Client: The target is a nitroreductase from the Terrabacteria group: MSNLHERNDVDVTNRDTYDLENKAAFKKQMDMLNPPVIQEFRASDGKIGGQFTGHDILLLHTIGAKSQQPRINPVGYVPYGDAILIIASKGGAPTNPDWYYNILAHPEVELEVGTERFKAHARITEGEERDRLFAIFTNKEPGMGEYQTHTTRLLPVIVLTRI
The starting minibinder is: MSIIERSLEILKEIEKGILEVKDDMLENAKSEEERERAYDFKDEMLGEVQDKRNQYLELFPELAEKYR

Structure prediction before any mutation:
């Protein structure tokens, strides 16, 4: 179906682009919003959002767990020594983001951070380690603490380590 | 307007469109099952919009008051 990198002639800001009567097509069309954001990331050396540049954002490259197709997602992160923390929050939704399942299936990922692109290993944390790293993340990004209050699932905290 | 703000604006327009489709389905419904399908469709479609909105607002929490 549509490939985010193959559809740069689609006007994602036009409501008519979206098939509001076909759920399967619509779900795929929501992914079409990402390519312009990815373009801005790369054009700005990782500083998307214009005046909102006070947040650290990376591009997470995964392999789709079902489709086996490459996926790219902009994700907020917090540096942690030589590692990087990300959280599978989905804004506090009751289910994990698709990329969480992608990293479970294929834990070697690629990251774009600033102007660098490199391979990394994704490790899901649990128990006391997860809680400690969640606190480190929320100290720098307090809104993440609020997202945890919106759901009963324990938001996964992932450690990304360059390989 | 930043690309993130443009994306959030189109999500609002998409929400309006989903509600219009749901209203049309209700107008044409001839059974309680058909009415339930209209509401289920709306909830599922709006869920996709909310998921994308949350993804972007997570990156830029300053926009939450305007777009939440």
């Amino acid at each position: 179906m549509s490939n985010l990198h193959e559809r740069n002639d689609v006007d994602v800001t036009n409501r008519d682009t979206y098939d509001l009567e076909n759920k399967a097509a619509f779900k795929k069309q929501m992914d079409m919003l990402n390519p312009p954001v990815i373009q801005e990331f790369r054009a700005s050396d990782g500083k998307i959002g214009g005046q909102f540049t006070g947040h650290d954002i990376l591009l997470l490259h995964t392999i789709g767990a079902k489709s086996q197709q490459p996926r790219i997602n902009p994700v907020g992160y917090v540096p942690y020594g030589d590692a990087i923390l990300i959280i599978a929050s989905k804004g506090g939704a009751p289910t994990n983001p698709d990329w969480y399942y992608n990293i479970l299936a294929h834990p070697e990922v690629e990251l774009e951070v600033g102007t660098e692109r490199f391979k990394a290993h994704a490790r899901i944390t649990e128990g006391e380690e997860r809680d400690r790293l969640f606190a480190i993340f929320t100290n720098k990004e307090p809104g993440m603490g609020e997202y945890q209050t919106h759901t009963t699932r324990l938001l996964p905290v992932i450690v990304l380590t360059r390989i | 307007m930043s690309i993130i703000e443009r994306s959030l604006e189109i999500l609002k327009e998409i929400e309006k469109g989903i509600l219009e489709v749901k209203d049309d389905m209700l107008e044409n419904a001839k059974s309680e099952e058909e009415r339930e399908r209209a509401y289920d469709f709306k909830d599922e479609m709006l869920g996709e919009v909310q998921d994308k909105r949350n993804q972007y607002l997570e990156l830029f929490p300053e926009l939450a008051e305007k777009y939440r």

Consultant: Every structure and outcome here comes from a computational prediction, not a measurement.

Client: Is M to Q at position 45 an upgrade over the starting parent?

Consultant: No, it's a predicted downgrade. M45, in the binder's second helix, rests against the target's L20, K23 and F26, while glutamine keeps only K23. A polar amide probably suits this largely greasy patch less well.

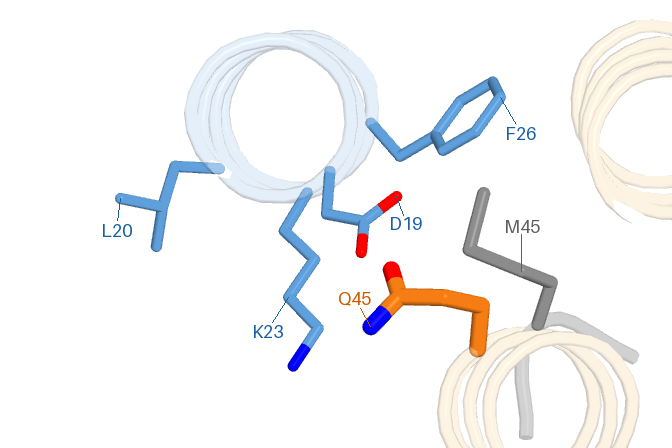
M to Q at position 45, with the old side chain gray, the new one orange, and target residues D19, L20, K23 and F26 blue. In every panel, a dashed line is a polar contact in that particular model; a bond that most other predictions lack is treated as absent in the text.

Client: Does the mutant with I to A at position 4 and N to T at position 54 enhance binding?

Consultant: No, it reduces predicted binding. In the first helix, alanine loses the isoleucine's contact with target V37, while threonine touches target G91 as asparagine does. The salt bridge from binder D51 to target K90 also goes. Either substitution could be responsible.

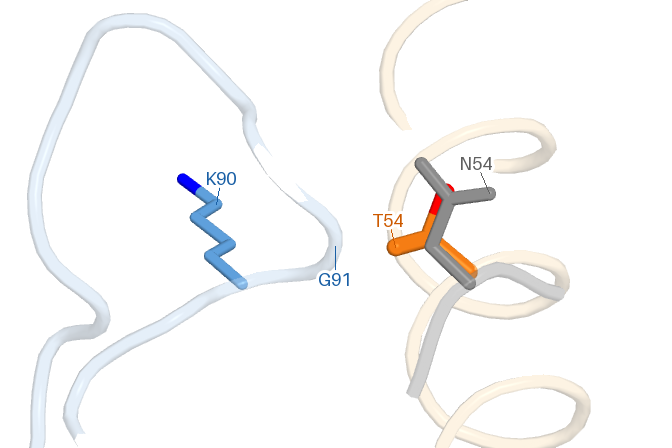
N to T at position 54, beside target K90 and G91.

Client: With I to Y at position 14 and Y to R at position 56, would the binder lose grip?

Consultant: Yes, its modelled grip would loosen greatly. In the parent, I14 meets target Y18 and F26, and Y56 lies against target L33 and V37 while hydrogen-bonding to N34. The mutant can't be placed reliably, so crowding at 14 or charge at 56 is only a possible explanation.

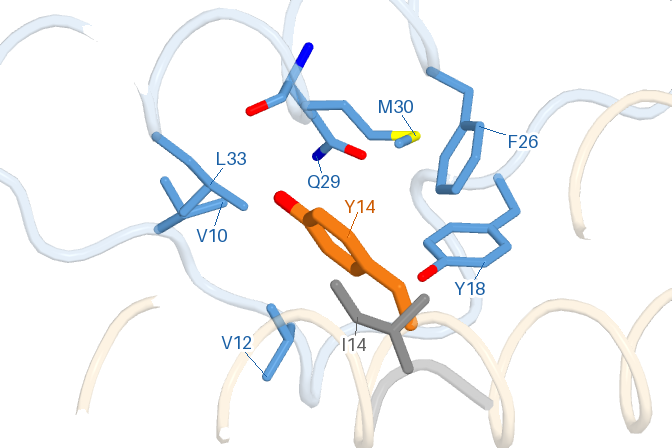
I to Y at position 14, with target residues including Y18, F26 and M30.

Client: Do I to Y at position 18 and D to L at position 51 weaken binding?

Consultant: Yes, predicted binding is far weaker. The parent's I18 touches target F26, and its D51 pairs with target K90. Leucine cannot make that salt bridge and tyrosine needs more room, but there is no trustworthy pose to show what matters.

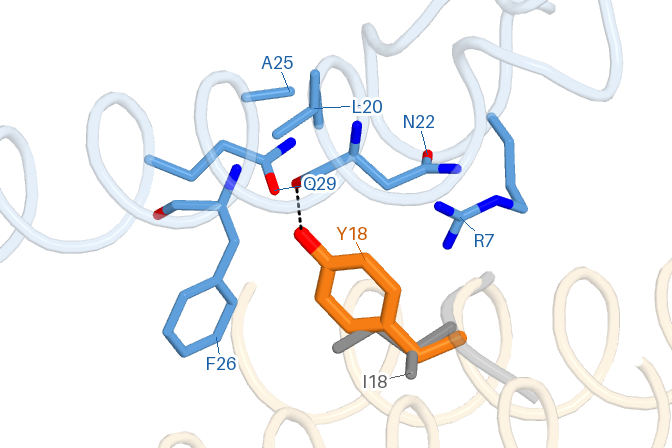
I to Y at position 18, with target residues including L20, N22 and F26.

Client: Do V to Y at position 21 and L to E at position 59 impair binding?

Consultant: Yes, computed binding is severely impaired. The binder shifts, and tyrosine trades the valine's contact with target E21 for Y18, D19, N22 and F26. Glutamate hydrogen-bonds to target W99 and stays against P74 and V75, but loses I57. Putting a charge on that nonpolar patch may be costly, though the tyrosine could also be at fault.

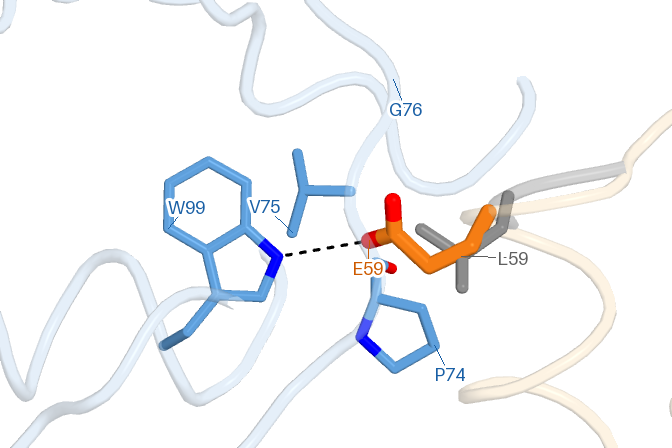
L to E at position 59 near target P74, V75 and W99, with the parent laid onto the new pose.

Client: Is I to E at position 3, with L to F at position 59, an upgrade over the parent?

Consultant: No, it's predicted to be a sideways move. Binder E3 keeps the contacts with target P36, V37 and E40 and adds a salt bridge to R7. Binder F59 holds target I57 and V75, exchanging P74 for G76, so another hydrophobic residue seems acceptable there. The starting design remains the parent.

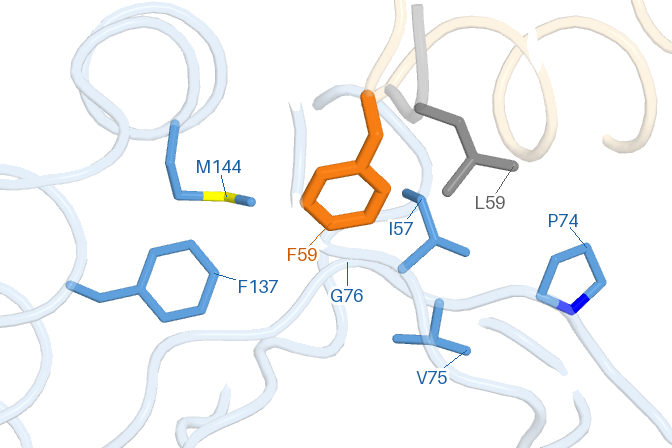
L to F at position 59, with target residues including I57, P74, V75 and G76.

Client: Does E to D at position 34 enhance binding?

Consultant: Yes, it enhances predicted binding. In the second helix, E34 has no lasting target contact, whereas D34 forms a salt bridge with target R15. The shorter side chain may position its charge better. The first helix also resettles: binder I10 leaves target T13, N14 and R15 for L33, and binder I14 gains target Q29 and M30. This mutant becomes the parent.

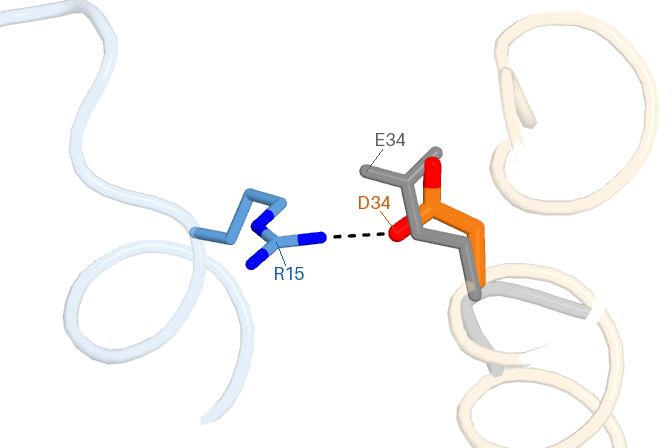
E to D at position 34 beside target R15, with the previous binder laid onto the new pose.

Client: With E to D at position 48 and Q to E at position 55, would the binder lose grip?

Consultant: No, its grip is expected to tighten. Binder D48 keeps the glutamate's salt bridge to target K27 and its contact with M30. Position 55 goes from grazing target N73 to having no stable partner. These contacts don't readily explain the gain, but both substitutions carry forward.

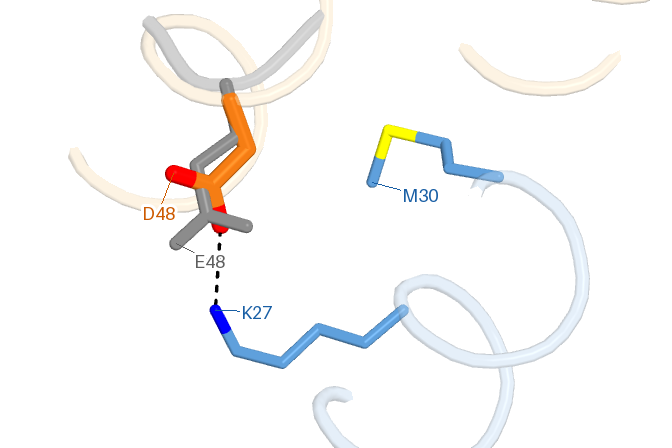
E to D at position 48, beside target K27 and M30.

Client: Do D to E at position 34 and N to D at position 54 weaken binding?

Consultant: Yes, by a large margin in the prediction. The binder adopts a different pose, with position 34 losing target R15 and position 54 losing target G91. Undoing the earlier gain at 34 plausibly contributes, but the new charge at 54 may too.

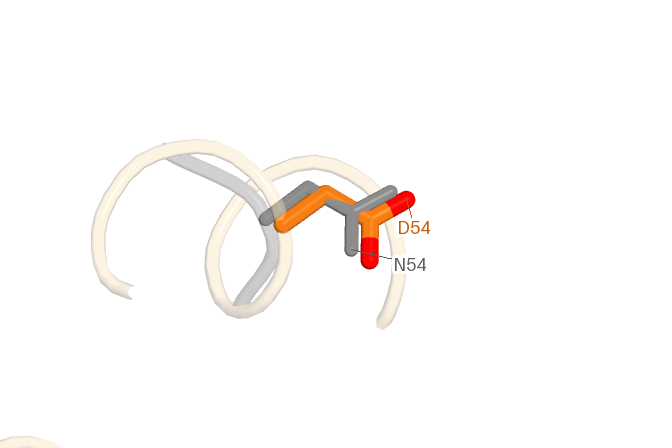
N to D at position 54, with the parent laid onto the new pose and no target residue near enough to draw.

Client: Does F to S at position 60 impair binding?

Consultant: No, predicted binding is left about intact. F60, in the loop before the binder's third helix, covers target I48, G49, F52 and I57, and serine gives all of that up. Binder E58 meanwhile gains target K90 and G91, which may compensate, or the ring may simply contribute little. The parent keeps F60.

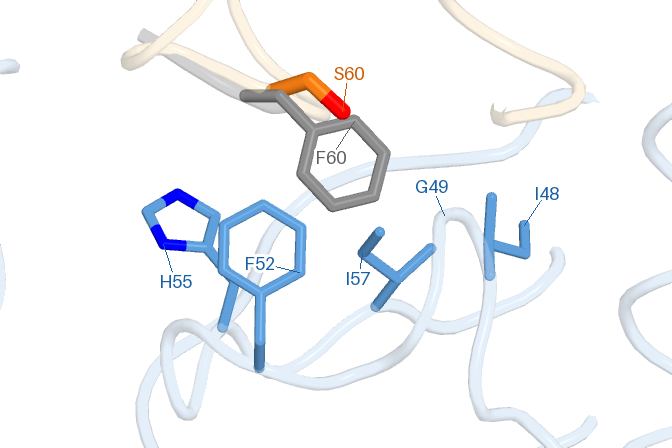
F to S at position 60, with target I48, G49, F52, H55 and I57.

Client: Is D to E at position 51, with E to D at position 58, an upgrade?

Consultant: Yes, it's a predicted upgrade. Binder E51 preserves the salt bridge to target K90. Binder D58 keeps the hydrogen bond to target S89, leaves M144 and Y147, and bonds to the backbone of K90 and G91. The shorter acid seems to fit this loop well, though neither substitution is tested alone. Both enter the parent.

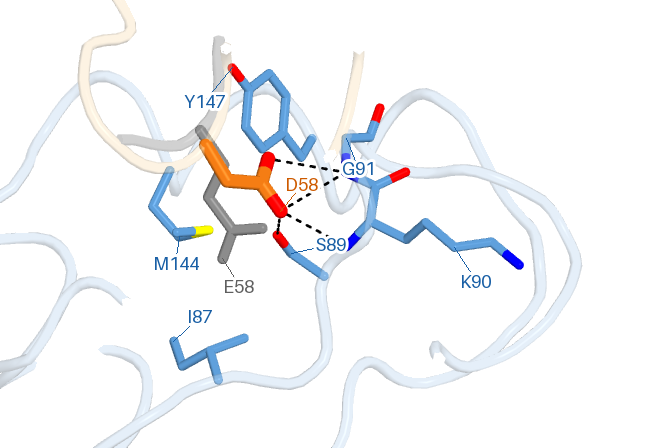
E to D at position 58, with target residues including S89, K90, G91 and M144.

Client: Does F to L at position 60 enhance binding?

Consultant: No, computed binding is essentially unaltered. Leucine retains target G49, F52 and H55 but loses I48 and I57. As with serine, the aromatic ring appears dispensable, and the parent stays as it is.

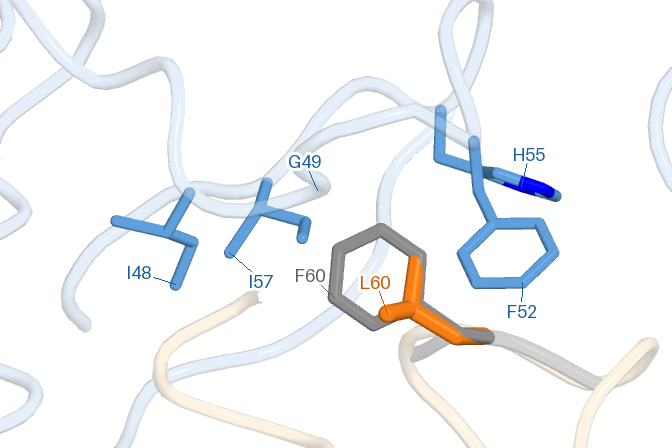
F to L at position 60, with target I48, G49, F52, H55 and I57.

Client: With F to N at position 41 and D to E at position 48, would the binder lose grip?

Consultant: Yes, its modelled grip would loosen. Binder F41 lies across target N22, K23 and F26, whereas asparagine turns to hydrogen-bond with the backbone of target Y18 and L20. Binder E48 touches target F26 but loses the K27 salt bridge and M30. Lost ring packing and lost charge pairing are both plausible causes.

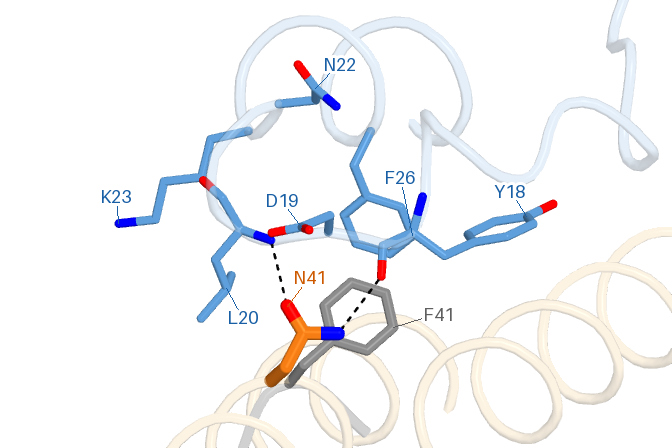
F to N at position 41, with target residues including Y18, L20, K23 and F26.

Client: Do I to V at position 18 and E to I at position 62 weaken binding?

Consultant: Yes, predicted binding falls sharply. The smaller valine loses target F26 and only brushes L20. In the third helix, isoleucine keeps target F52 but loses the glutamate's hydrogen bond to target H55. The pose also shifts, so the blame is hard to divide.

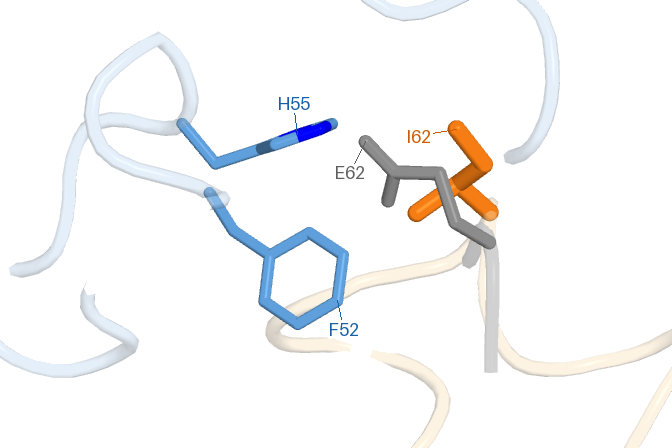
E to I at position 62, beside target F52 and H55.

Client: Do G to P at position 17 and E to L at position 20 impair binding?

Consultant: Yes, binding is predicted to suffer. Proline presses on target F26, which glycine hardly reaches, and leucine finds target L4 where glutamate has no regular partner. However, binder R37, E44 and D48 lose packing against target D16, K23 and M30, respectively. Proline may also strain the first helix, since it lacks a backbone hydrogen-bond donor.

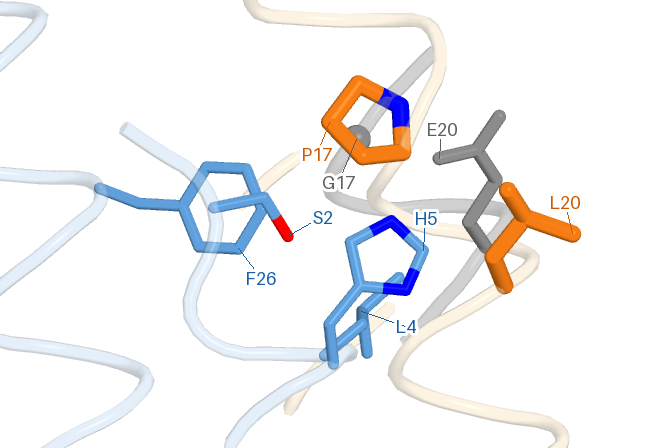
G to P at position 17 and E to L at position 20, with target S2, L4, H5 and F26.

Client: Is S to V at position 7, with V to T at position 21, an upgrade?

Consultant: No, it's a computed downgrade. Binder V7 settles against target L33, which serine only skims. But the parent's V21 nestles among target Y18, N22 and F26, while threonine merely grazes L20, and binder D24 and M25 lose target Y18 too. Threonine is about valine's size, so its polarity may be the trouble, although it isn't tested alone.

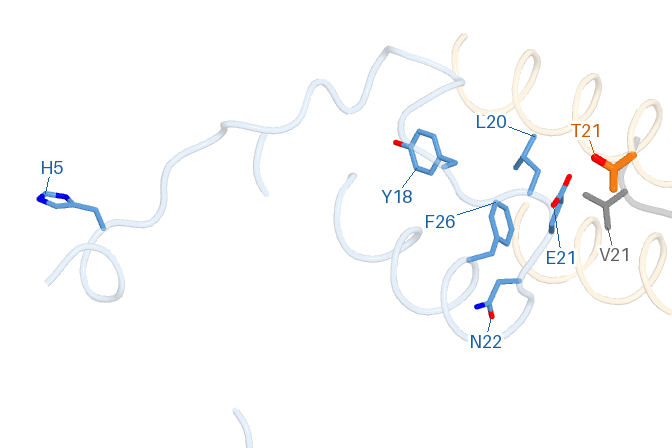
V to T at position 21, with target residues including Y18, L20, N22 and F26.

Client: Does the mutant with E to T at position 20 and E to A at position 27 enhance binding?

Consultant: No, predicted binding is about the same. Neither first-helix position holds a persistent target contact before or after, which probably explains the tolerance. Neither substitution is kept.

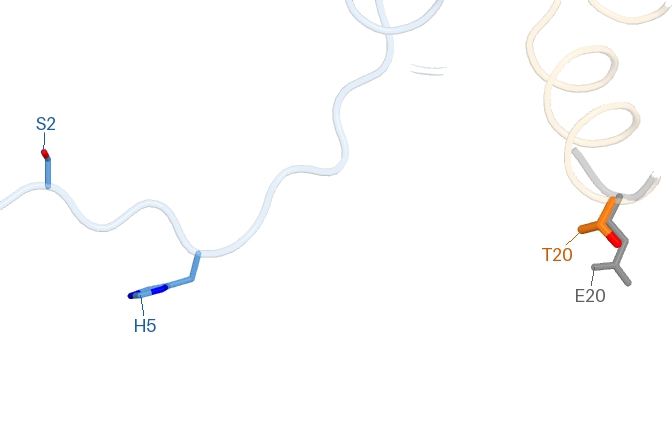
E to T at position 20, with target S2 and H5.

Client: Which design ranks best overall?

Consultant: The one with E to D at positions 34, 48 and 58, D to E at position 51 and Q to E at position 55. It is predicted to bind far better than the start, with a confidently modelled interface. Its sequence is: MSIIERSLEILKEIEKGILEVKDDMLENAKSEEDRERAYDFKDEMLGDVQEKRNEYLDLFPELAEKYR

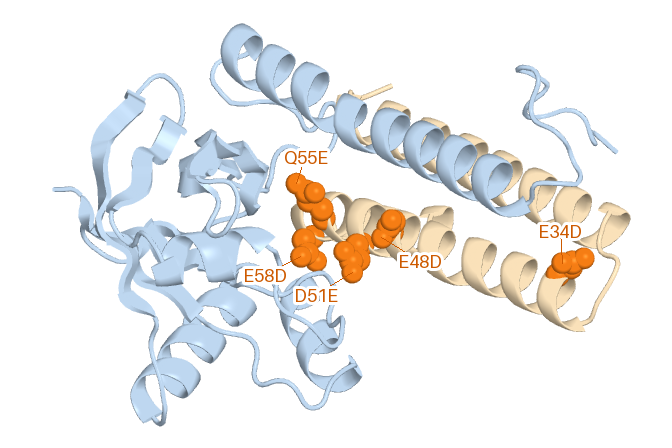
The final complex, with the target pale blue, the binder pale orange and the side chains that differ from the start as orange spheres.

Client: What does this target want from a binder?

Consultant: The predictions favor a hydrophobic face bordered by well-placed acids. Binder I14, I18, V21, F41 and M45 surround target F26. Binder I10, L11 and Y56 cover target L33, with Y56 also hydrogen-bonding to target N34. Position 59 appears to suit a nonpolar side chain, leucine or phenylalanine, against target I57 and V75.

Among the acids, length seems to matter as well as charge. The clearest case is aspartate at 34, facing target R15. Paired substitutions also support aspartate at 48 for target K27, glutamate at 51 for target K90, and aspartate at 58 for the target's S89 to G91 loop. In the final model, binder E55 hydrogen-bonds to target N34 and N73, and binder E62 to target H55.

Position 60 is forgiving despite its contacts, and threonine at 20 with alanine at 27 is tolerated. The predictions argue against glutamine at 45. Less certainly, because the substitutions come in pairs, they disfavor resizing the other residues around target F26 or making them polar, putting charge at 56 or 59, removing the acid at 51 or 62, and placing proline within the first helix.